The target is a DUF971 domain-containing protein from Chloroflexota bacteria. The site is a strand near its N-terminus, together with the following loop and neighbouring strands.

Target sequence: MGHKPTGIKANRSARTLTITWDDGHISEYSFAGLRAICPCVECKGGHENMGTPADPRLVREAHNPDLNLQQIQQVGGYAIQFMWSDGHWAGIYTWEYLRQACPCEVCATDD

Starting nanobody: QVQLQESGGGLVQAGGSLRLSCTTSGFTSSFTIISWFRQAPGEEREFVGAINWRGTYTDYADSVKGRFTISRDNAKNTFYLQMNSLKTEDTAVYYCAAVEFYIGGRPTERDFDYWGQGTQVTVSS

Predicted complex (target, then binder):
Amino acid sequence: MGHKPTGIKANRSARTLTITWDDGHISEYSFAGLRAICPCVECKGGHENMGTPADPRLVREAHNPDLNLQQIQQVGGYAIQFMWSDGHWAGIYTWEYLRQACPCEVCATDD
Amino acid sequence: QVQLQESGGGLVQAGGSLRLSCTTSGFTSSFTIISWFRQAPGEEREFVGAINWRGTYTDYADSVKGRFTISRDNAKNTFYLQMNSLKTEDTAVYYCAAVEFYIGGRPTERDFDYWGQGTQVTVSS
């Protein structure tokens, strides 16, 4: 059983996306982190790498100070897509993918 | 940068009407939600209603449905709260609040990143 968001917000001044989940957990992702873990075939490095989980350390450690969010789009009931200021837009981030990538201290220590 | 300024508060008799304004700047997204909250003395801040930037979504607290209407004028970057059939219970400081990109159900107070200073509405009997 996967978690679903009850709310998603972005703050372009802080350059963060915040997801509130149906279990009450709150995840905060930097835009740089989200861009670094983009799940599209190009960013994963080939079709054979599709579906691999994100590394939450990349979310915490990504540095991309010029990147901003231009648009977000919900994809069905299961995912979100971002249009980044560098022109990249192909990644479809499922709720499961985002939850597994949560960079918070509790989730980061979870095996 | 998002900035909000409320105006239009004042004293009004019960049964009367009043229109509040929220002048906005820095919004660029169709996902933007503008909301009105209110706080009576000694009470928690209470959701009143919300509208998105395009005006295609509106939501109202049950206590104000049918009496209050939120609208917008994009040419003036201004959102309005039209309050009709006012009751003494509507006495409060009214706040306009905003979030730049939001997807979800009814937003709660903690979902809003930007707040105005508030404007007092007093409804006398």

Numbering is sequential along each chain, with no antibody scheme applied. All structures and outcomes here come from computation, not experiment.

In the starting model, the nanobody's CDR3 loop runs alongside that strand: its Phe101 and Ile103 form backbone hydrogen bonds with target Ala10 and Ile8, while its Glu100 and Asp113 make salt bridges to target Arg12 and Lys9. Every edit is to the nanobody, and each variant is compared with its parent, the best design so far.

Q: What does Thr28Trp/Ile103Val do, in CDR1 and CDR3?

A: Predicted binding is about the same, so the parent stays. Trp28 lies against target Arg12 where threonine made a hydrogen bond. The shorter Val103 keeps its backbone bond but packs against target Ile8 instead of Ile72.

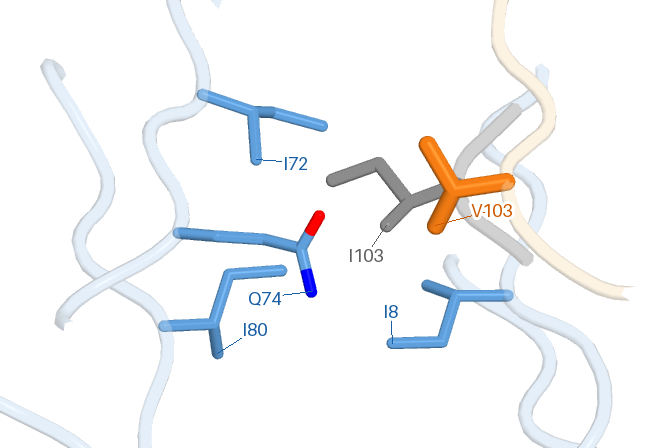
Ile103Val, with the old side chain in gray, the new one in orange, and target Ile8, Ile72, Gln74 and Ile80 in blue. Here and below, any dashes link polar atoms that lie close in one sampled model; the description keeps to bonds found in a majority of the models.

Q: How does Phe101Tyr/Gly104Phe, in CDR3, fare?

A: It is a poorer predicted binder. Phe101 nestles among target Ala10, Arg12, Leu69 and Ile72, while Gly104 skims target Thr6 and Gly7. A hydroxyl in that largely nonpolar patch or bulk beside the strand could interfere, but the variant cannot be placed reliably.

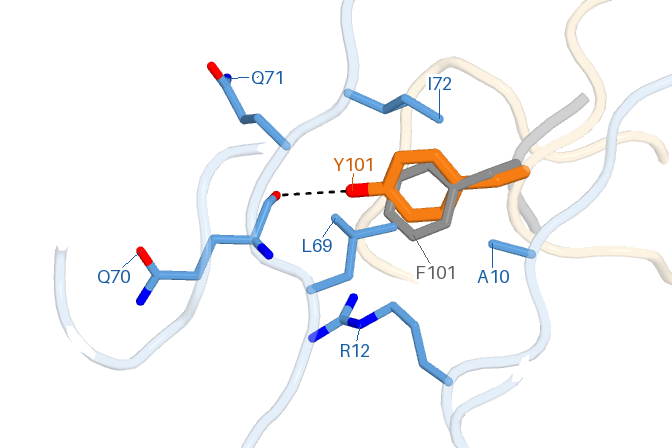
Phe101Tyr among target Ala10, Arg12, Leu69 and Ile72.

Q: What about Val99Asp/Ile103Trp, also in CDR3?

A: This is a far poorer predicted binder, with no dependable model of the complex. In the parent, Val99 rests on target Lys9 and Ile103 on target Ile72. Adding a charge to one contact and a large ring to the other may disturb either.

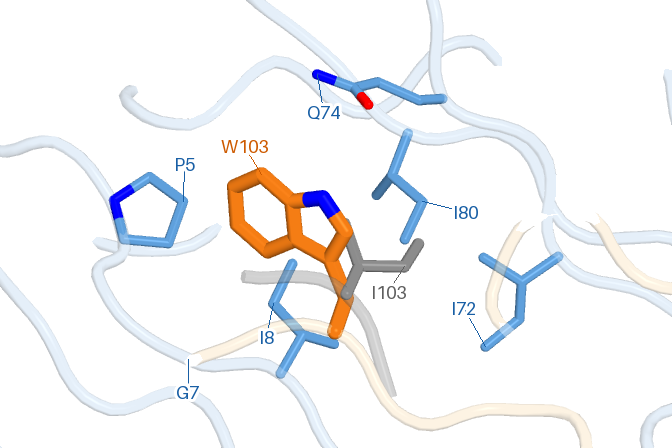
Ile103Trp near target Ile8, Ile72, Gln74 and Ile80.

Q: What comes of the CDR3 edits Val99Gln/Asp111Glu?

A: They give a comparable predicted binder and are not kept. Gln99 still leans on target Lys9 and adds a hydrogen bond to the Ala10 backbone, while Glu111, like aspartate, only grazes that lysine. Elsewhere, Thr28 loses its bond to target Arg12.

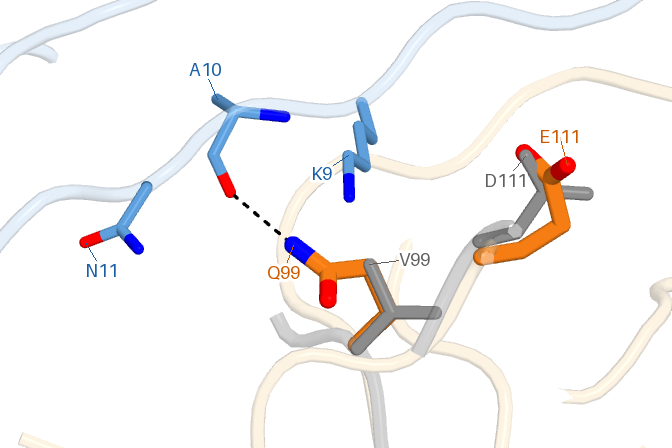
Val99Gln/Asp111Glu beside target Lys9, Ala10 and Asn11.

Q: How does Phe31Lys/Glu100Asp, in CDR1 and CDR3, compare?

A: It is a better predicted binder and becomes the parent. Lys31 gives up most of phenylalanine's contact with target Ile72. The shorter Asp100 keeps the hydrogen bond to target Arg12's backbone, but packs against that residue instead of forming a salt bridge. These contacts do not readily explain the gain.

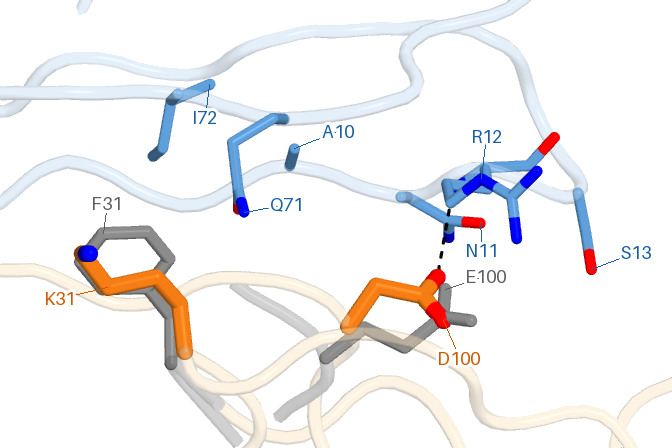
Phe31Lys/Glu100Asp with target Asn11, Arg12, Gln71 and Ile72.

Q: What happens with Asp100Lys/Ile103Met?

A: The result is a much poorer predicted binder whose placement is uncertain. Lysine puts a positive charge where aspartate met target Arg12, so repulsion is plausible. Flexible methionine may also fit target Ile72 less well than branched isoleucine.

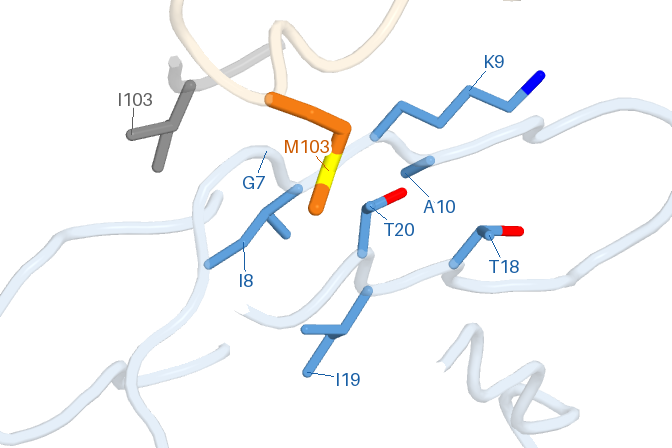
Ile103Met, overlaid on the earlier design's pose, near target Ile8, Lys9 and Thr20.

Q: And Gly26Pro/Tyr102Phe, in CDR1 and CDR3?

A: Predicted binding hardly moves, and the parent stands. Pro26 loses glycine's faint contact with target Arg12. Phe102 settles against target Lys9, which tyrosine only brushed, suggesting the hydroxyl is dispensable here.

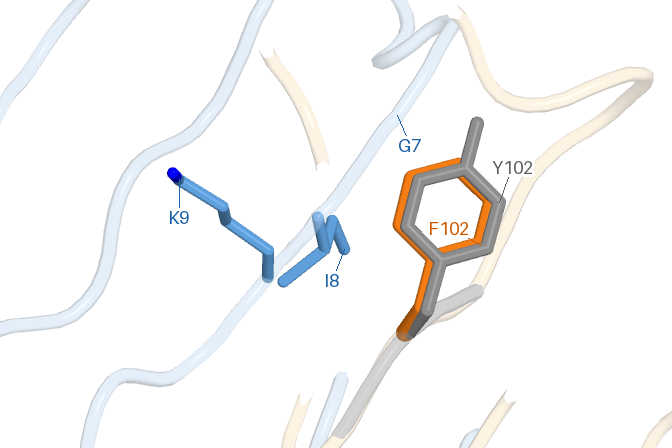
Tyr102Phe alongside target Gly7, Ile8 and Lys9.

Q: What is the effect of Phe101Ile/Asp111Leu?

A: These edits make a better predicted binder, and both carry forward. Ile101 retains the backbone bond to target Ala10 and packing with Ala10 and Arg12, but gives up Leu69, Gln71 and Ile72. Where aspartate scarcely reached the target, Leu111 packs against its Lys9 and Thr20 and makes a backbone hydrogen bond to Lys9. Lysine's long hydrocarbon stem may make leucine a good partner. Binder Asp100 also gains a salt bridge to target Arg12, and Lys31 now rests on target Ile72.

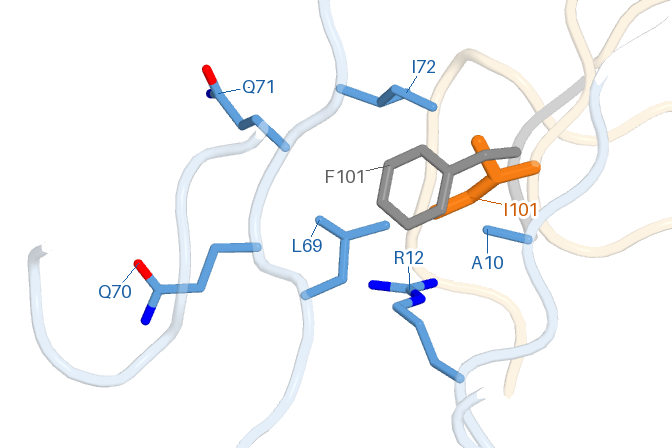
Phe101Ile among target Ala10, Arg12, Leu69 and Ile72.

Q: How does Ser29Asp/Lys31Asp, in CDR1, turn out?

A: It is a poorer predicted binder. Position 29 loses its light touch on target Arg12, and position 31 most of its contact with target Ile72, an unlikely partner for a short acid. Binder Tyr102 also stops packing along target Gly7, Ile8 and Lys9, so the cost may be partly indirect.

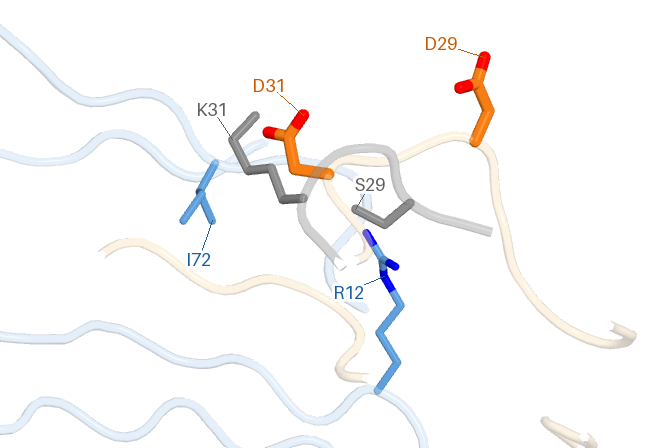
Ser29Asp/Lys31Asp with target Arg12 and Ile72.

Q: What does Ile101Asn/Leu111Asp do?

A: It yields a far poorer predicted binder with no trustworthy pose. Polar side chains replace the hydrocarbon that met target Ala10 and Arg12 at one position, and Lys9 and Thr20 at the other. Lost nonpolar packing is a likely cause.

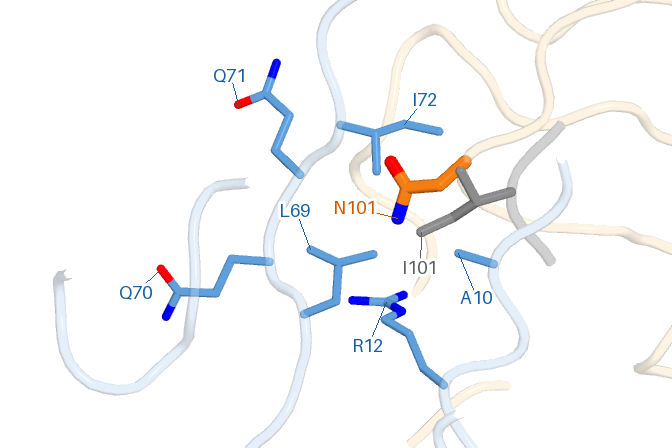
Ile101Asn near target Ala10, Arg12, Leu69 and Ile72.

Q: What about Asp100Ser/Arg110Ile, both in CDR3?

A: This too is a much poorer predicted binder. Serine cannot reproduce Asp100's salt bridge to target Arg12, and isoleucine may lack the reach that let Arg110 touch target Ile26. The complex is too uncertain to check either idea.

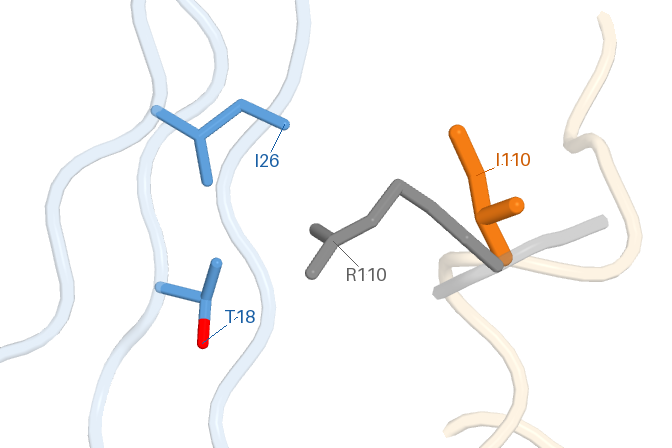
Arg110Ile, overlaid on the earlier design's pose, with target Thr18 and Ile26.

Q: How does Gly104Pro/Leu111Met fare?

A: The variant is a far poorer predicted binder. Pro104 presses on target Gly7, which glycine only skimmed. Met111 keeps its hold on target Lys9 but exchanges Thr20 for Gly7 and Ile8. Binder Ile103 loses target Ile72, perhaps because rigid proline or the longer methionine shifts the loop.

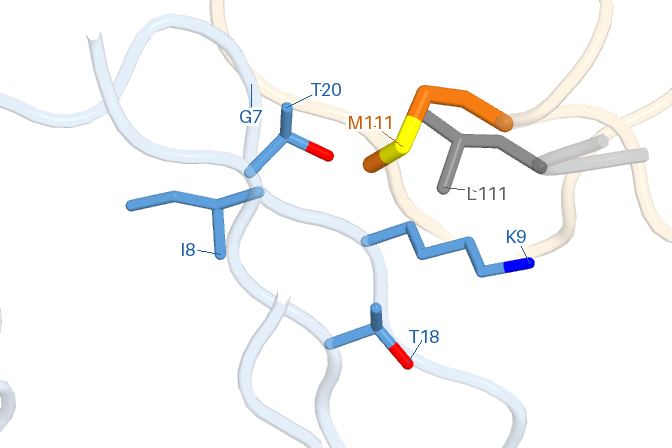
Leu111Met beside target Gly7, Ile8, Lys9 and Thr20.

Q: What comes of Ile33Leu/Arg54Gly, in CDR1 and CDR2?

A: A better predicted binder results, and it becomes the parent. Neither position touches the target consistently, before or after. Binder Asp100 gains packing with target Asn11 and Arg12, while Lys31 eases off target Ile72 and Tyr114 loses a hydrogen bond to target Ser13. The benefit may come through loop shape, but the contacts leave it unexplained.

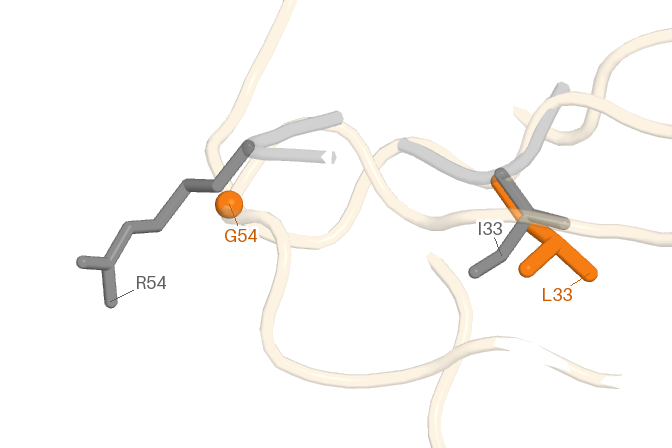
Ile33Leu/Arg54Gly, with no target residue close enough to draw.

Q: What happens with Val99Thr/Asp100Glu?

A: It is a much poorer predicted binder. The more polar Thr99 loses valine's packing against target Lys9. Glu100 keeps the salt bridge to target Arg12, but loses the bond to its backbone and the contact with Asn11. Side-chain length may matter here as well as charge.

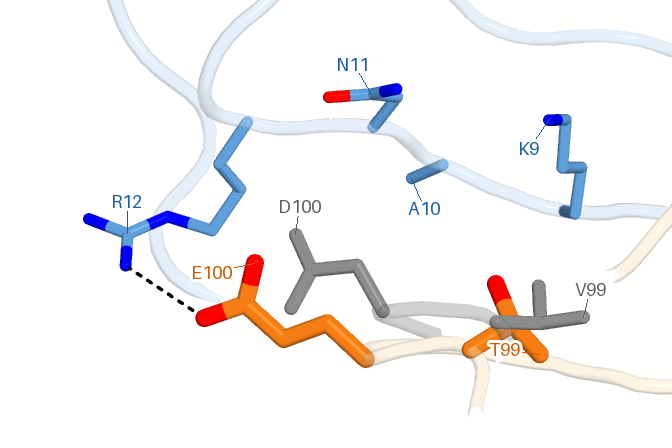
Val99Thr/Asp100Glu along target Lys9, Ala10, Asn11 and Arg12.

Q: How does Lys31Tyr/Leu111Asp compare?

A: This pair makes a far poorer predicted binder. Tyr31 contacts target Ile72 more fully than lysine did, but Asp111 surrenders leucine's backbone bond and its packing with target Lys9 and Thr20. Despite the opposite charges, no salt bridge to that lysine takes their place.

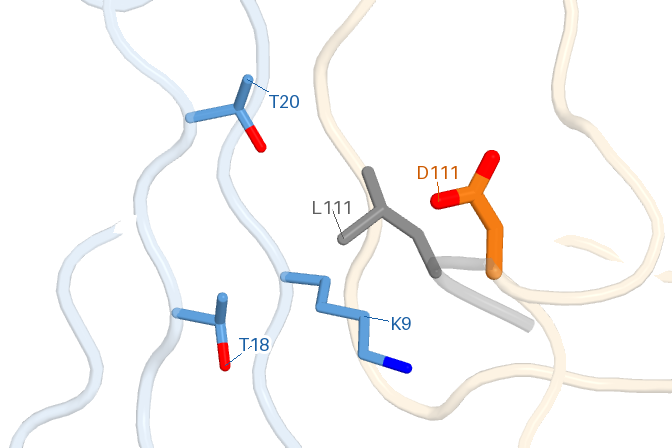
Leu111Asp near target Lys9, Thr18 and Thr20.

Q: And Ile103Tyr/Leu111Met?

A: Again the variant is a much poorer predicted binder. Tyr103 keeps its backbone pairing but leaves target Ile72 for Ile8 and Gln74, hydrogen bonding to the latter. Met111 spreads over more of the strand yet loses its backbone bond to target Lys9. The new contacts apparently do not make up for those displaced.

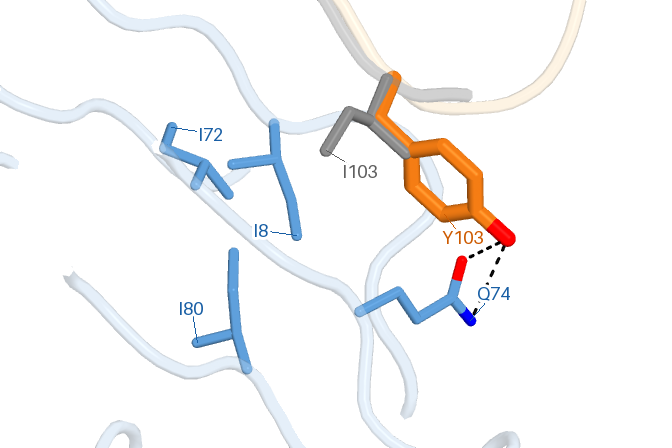
Ile103Tyr among target Ile8, Ile72, Gln74 and Ile80.

Q: What is the effect of Ile101Leu/Leu111Asn?

A: It gives a poorer predicted binder. Leu101 keeps isoleucine's contacts and adds target Leu69 and Ile72, but Asn111 loses target Thr20 and scarcely reaches Lys9. Binder Asp100 also loses its salt bridge to target Arg12. Those losses may outweigh the added packing.

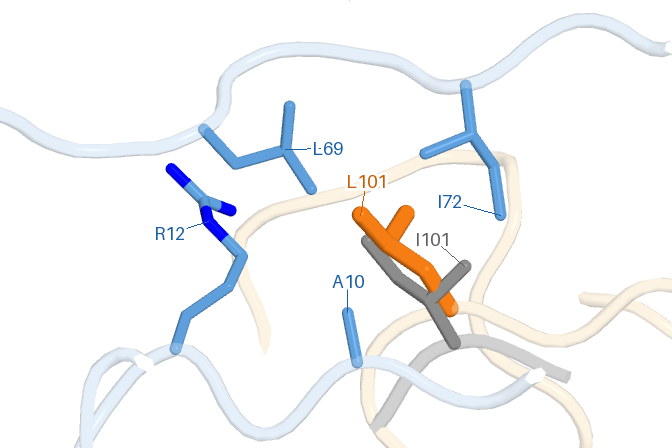
Ile101Leu with target Ala10, Arg12, Leu69 and Ile72.

Q: How does Tyr102Asn/Leu111Phe turn out?

A: It is a far poorer predicted binder. Tyr102 lay across target Gly7, Ile8 and Lys9, whereas the small asparagine merely brushes Ile8. Phe111 holds on to target Lys9 but trades Thr20 for Gly7. Either change in shape could be responsible.

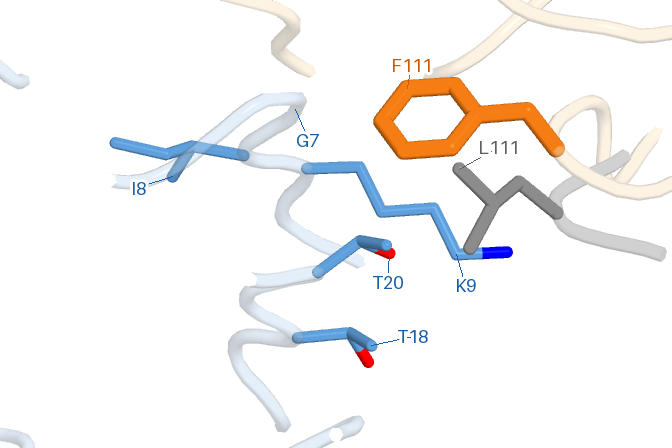
Leu111Phe beside target Gly7, Lys9 and Thr20.

Q: What does Lys31Tyr/Tyr102Leu do?

A: The outcome is a much poorer predicted binder. Tyr31 gains packing with target Ile72, but Leu102 covers only target Lys9, giving up Gly7 and Ile8. Its neighbours Asp100, Ile101 and Ile103 lose packing with target Asn11, Arg12 and Ile72, respectively, suggesting that a ring at 102 may help seat the whole stretch.

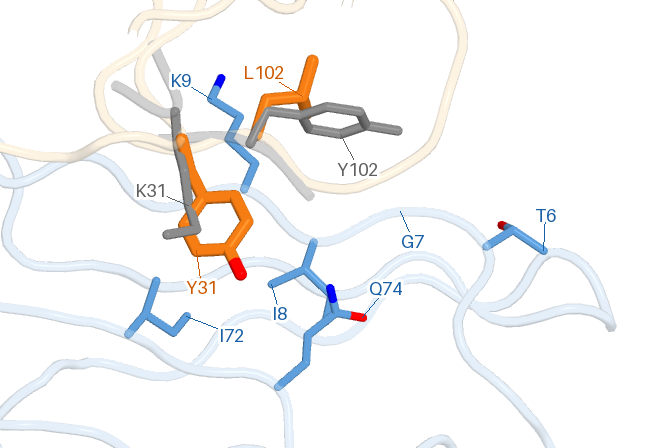
Lys31Tyr/Tyr102Leu with target Gly7, Ile8, Lys9 and Ile72.

The best design overall carries Phe31Lys/Ile33Leu/Arg54Gly/Glu100Asp/Phe101Ile/Asp111Leu. It is a far better predicted binder than the starting nanobody, and its interface is modelled with moderate confidence.

Final sequence: QVQLQESGGGLVQAGGSLRLSCTTSGFTSSKTLISWFRQAPGEEREFVGAINWGGTYTDYADSVKGRFTISRDNAKNTFYLQMNSLKTEDTAVYYCAAVDIYIGGRPTERLFDYWGQGTQVTVSS

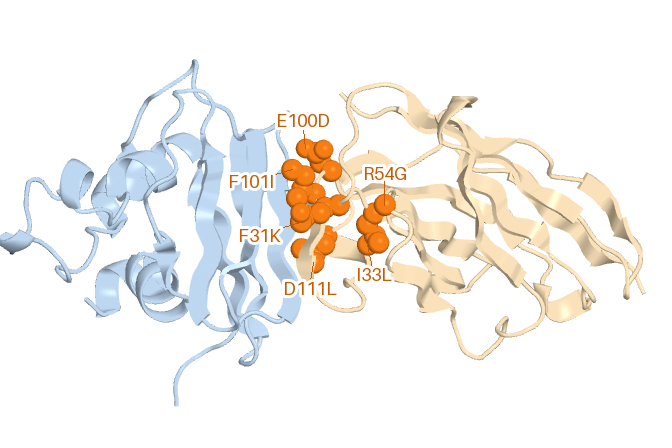
The final complex, with the target in pale blue, the nanobody in pale orange and side chains that differ from the start as orange spheres.

Because edits came in pairs, preferences at single positions are inferences. The predictions favor a CDR3 that pairs with the target's strand, with binder positions 101, 103 and 105 bonding backbone to backbone with target Ala10, Ile8 and Thr6. Around that pairing they favor branched nonpolar side chains: Val99 on target Lys9, Ile101 on target Ala10 and Arg12, Ile103 on target Ile72, and Leu111 on target Lys9 and Thr20. An aromatic ring suits binder position 102, and a short acid at 100 suits target Arg12. Binder Arg110, Asp113 and Tyr114 complete the modelled interface at target Ile26, Lys9 and Asn11.

The predictions argue against replacing the binder's Asp100 or Gly104, removing the ring at 102, enlarging 103, or placing polar groups at 101 or 111. Even methionine and phenylalanine at 111 appear only in much poorer predicted binders, so this target seems to favor a matching shape over added nonpolar bulk.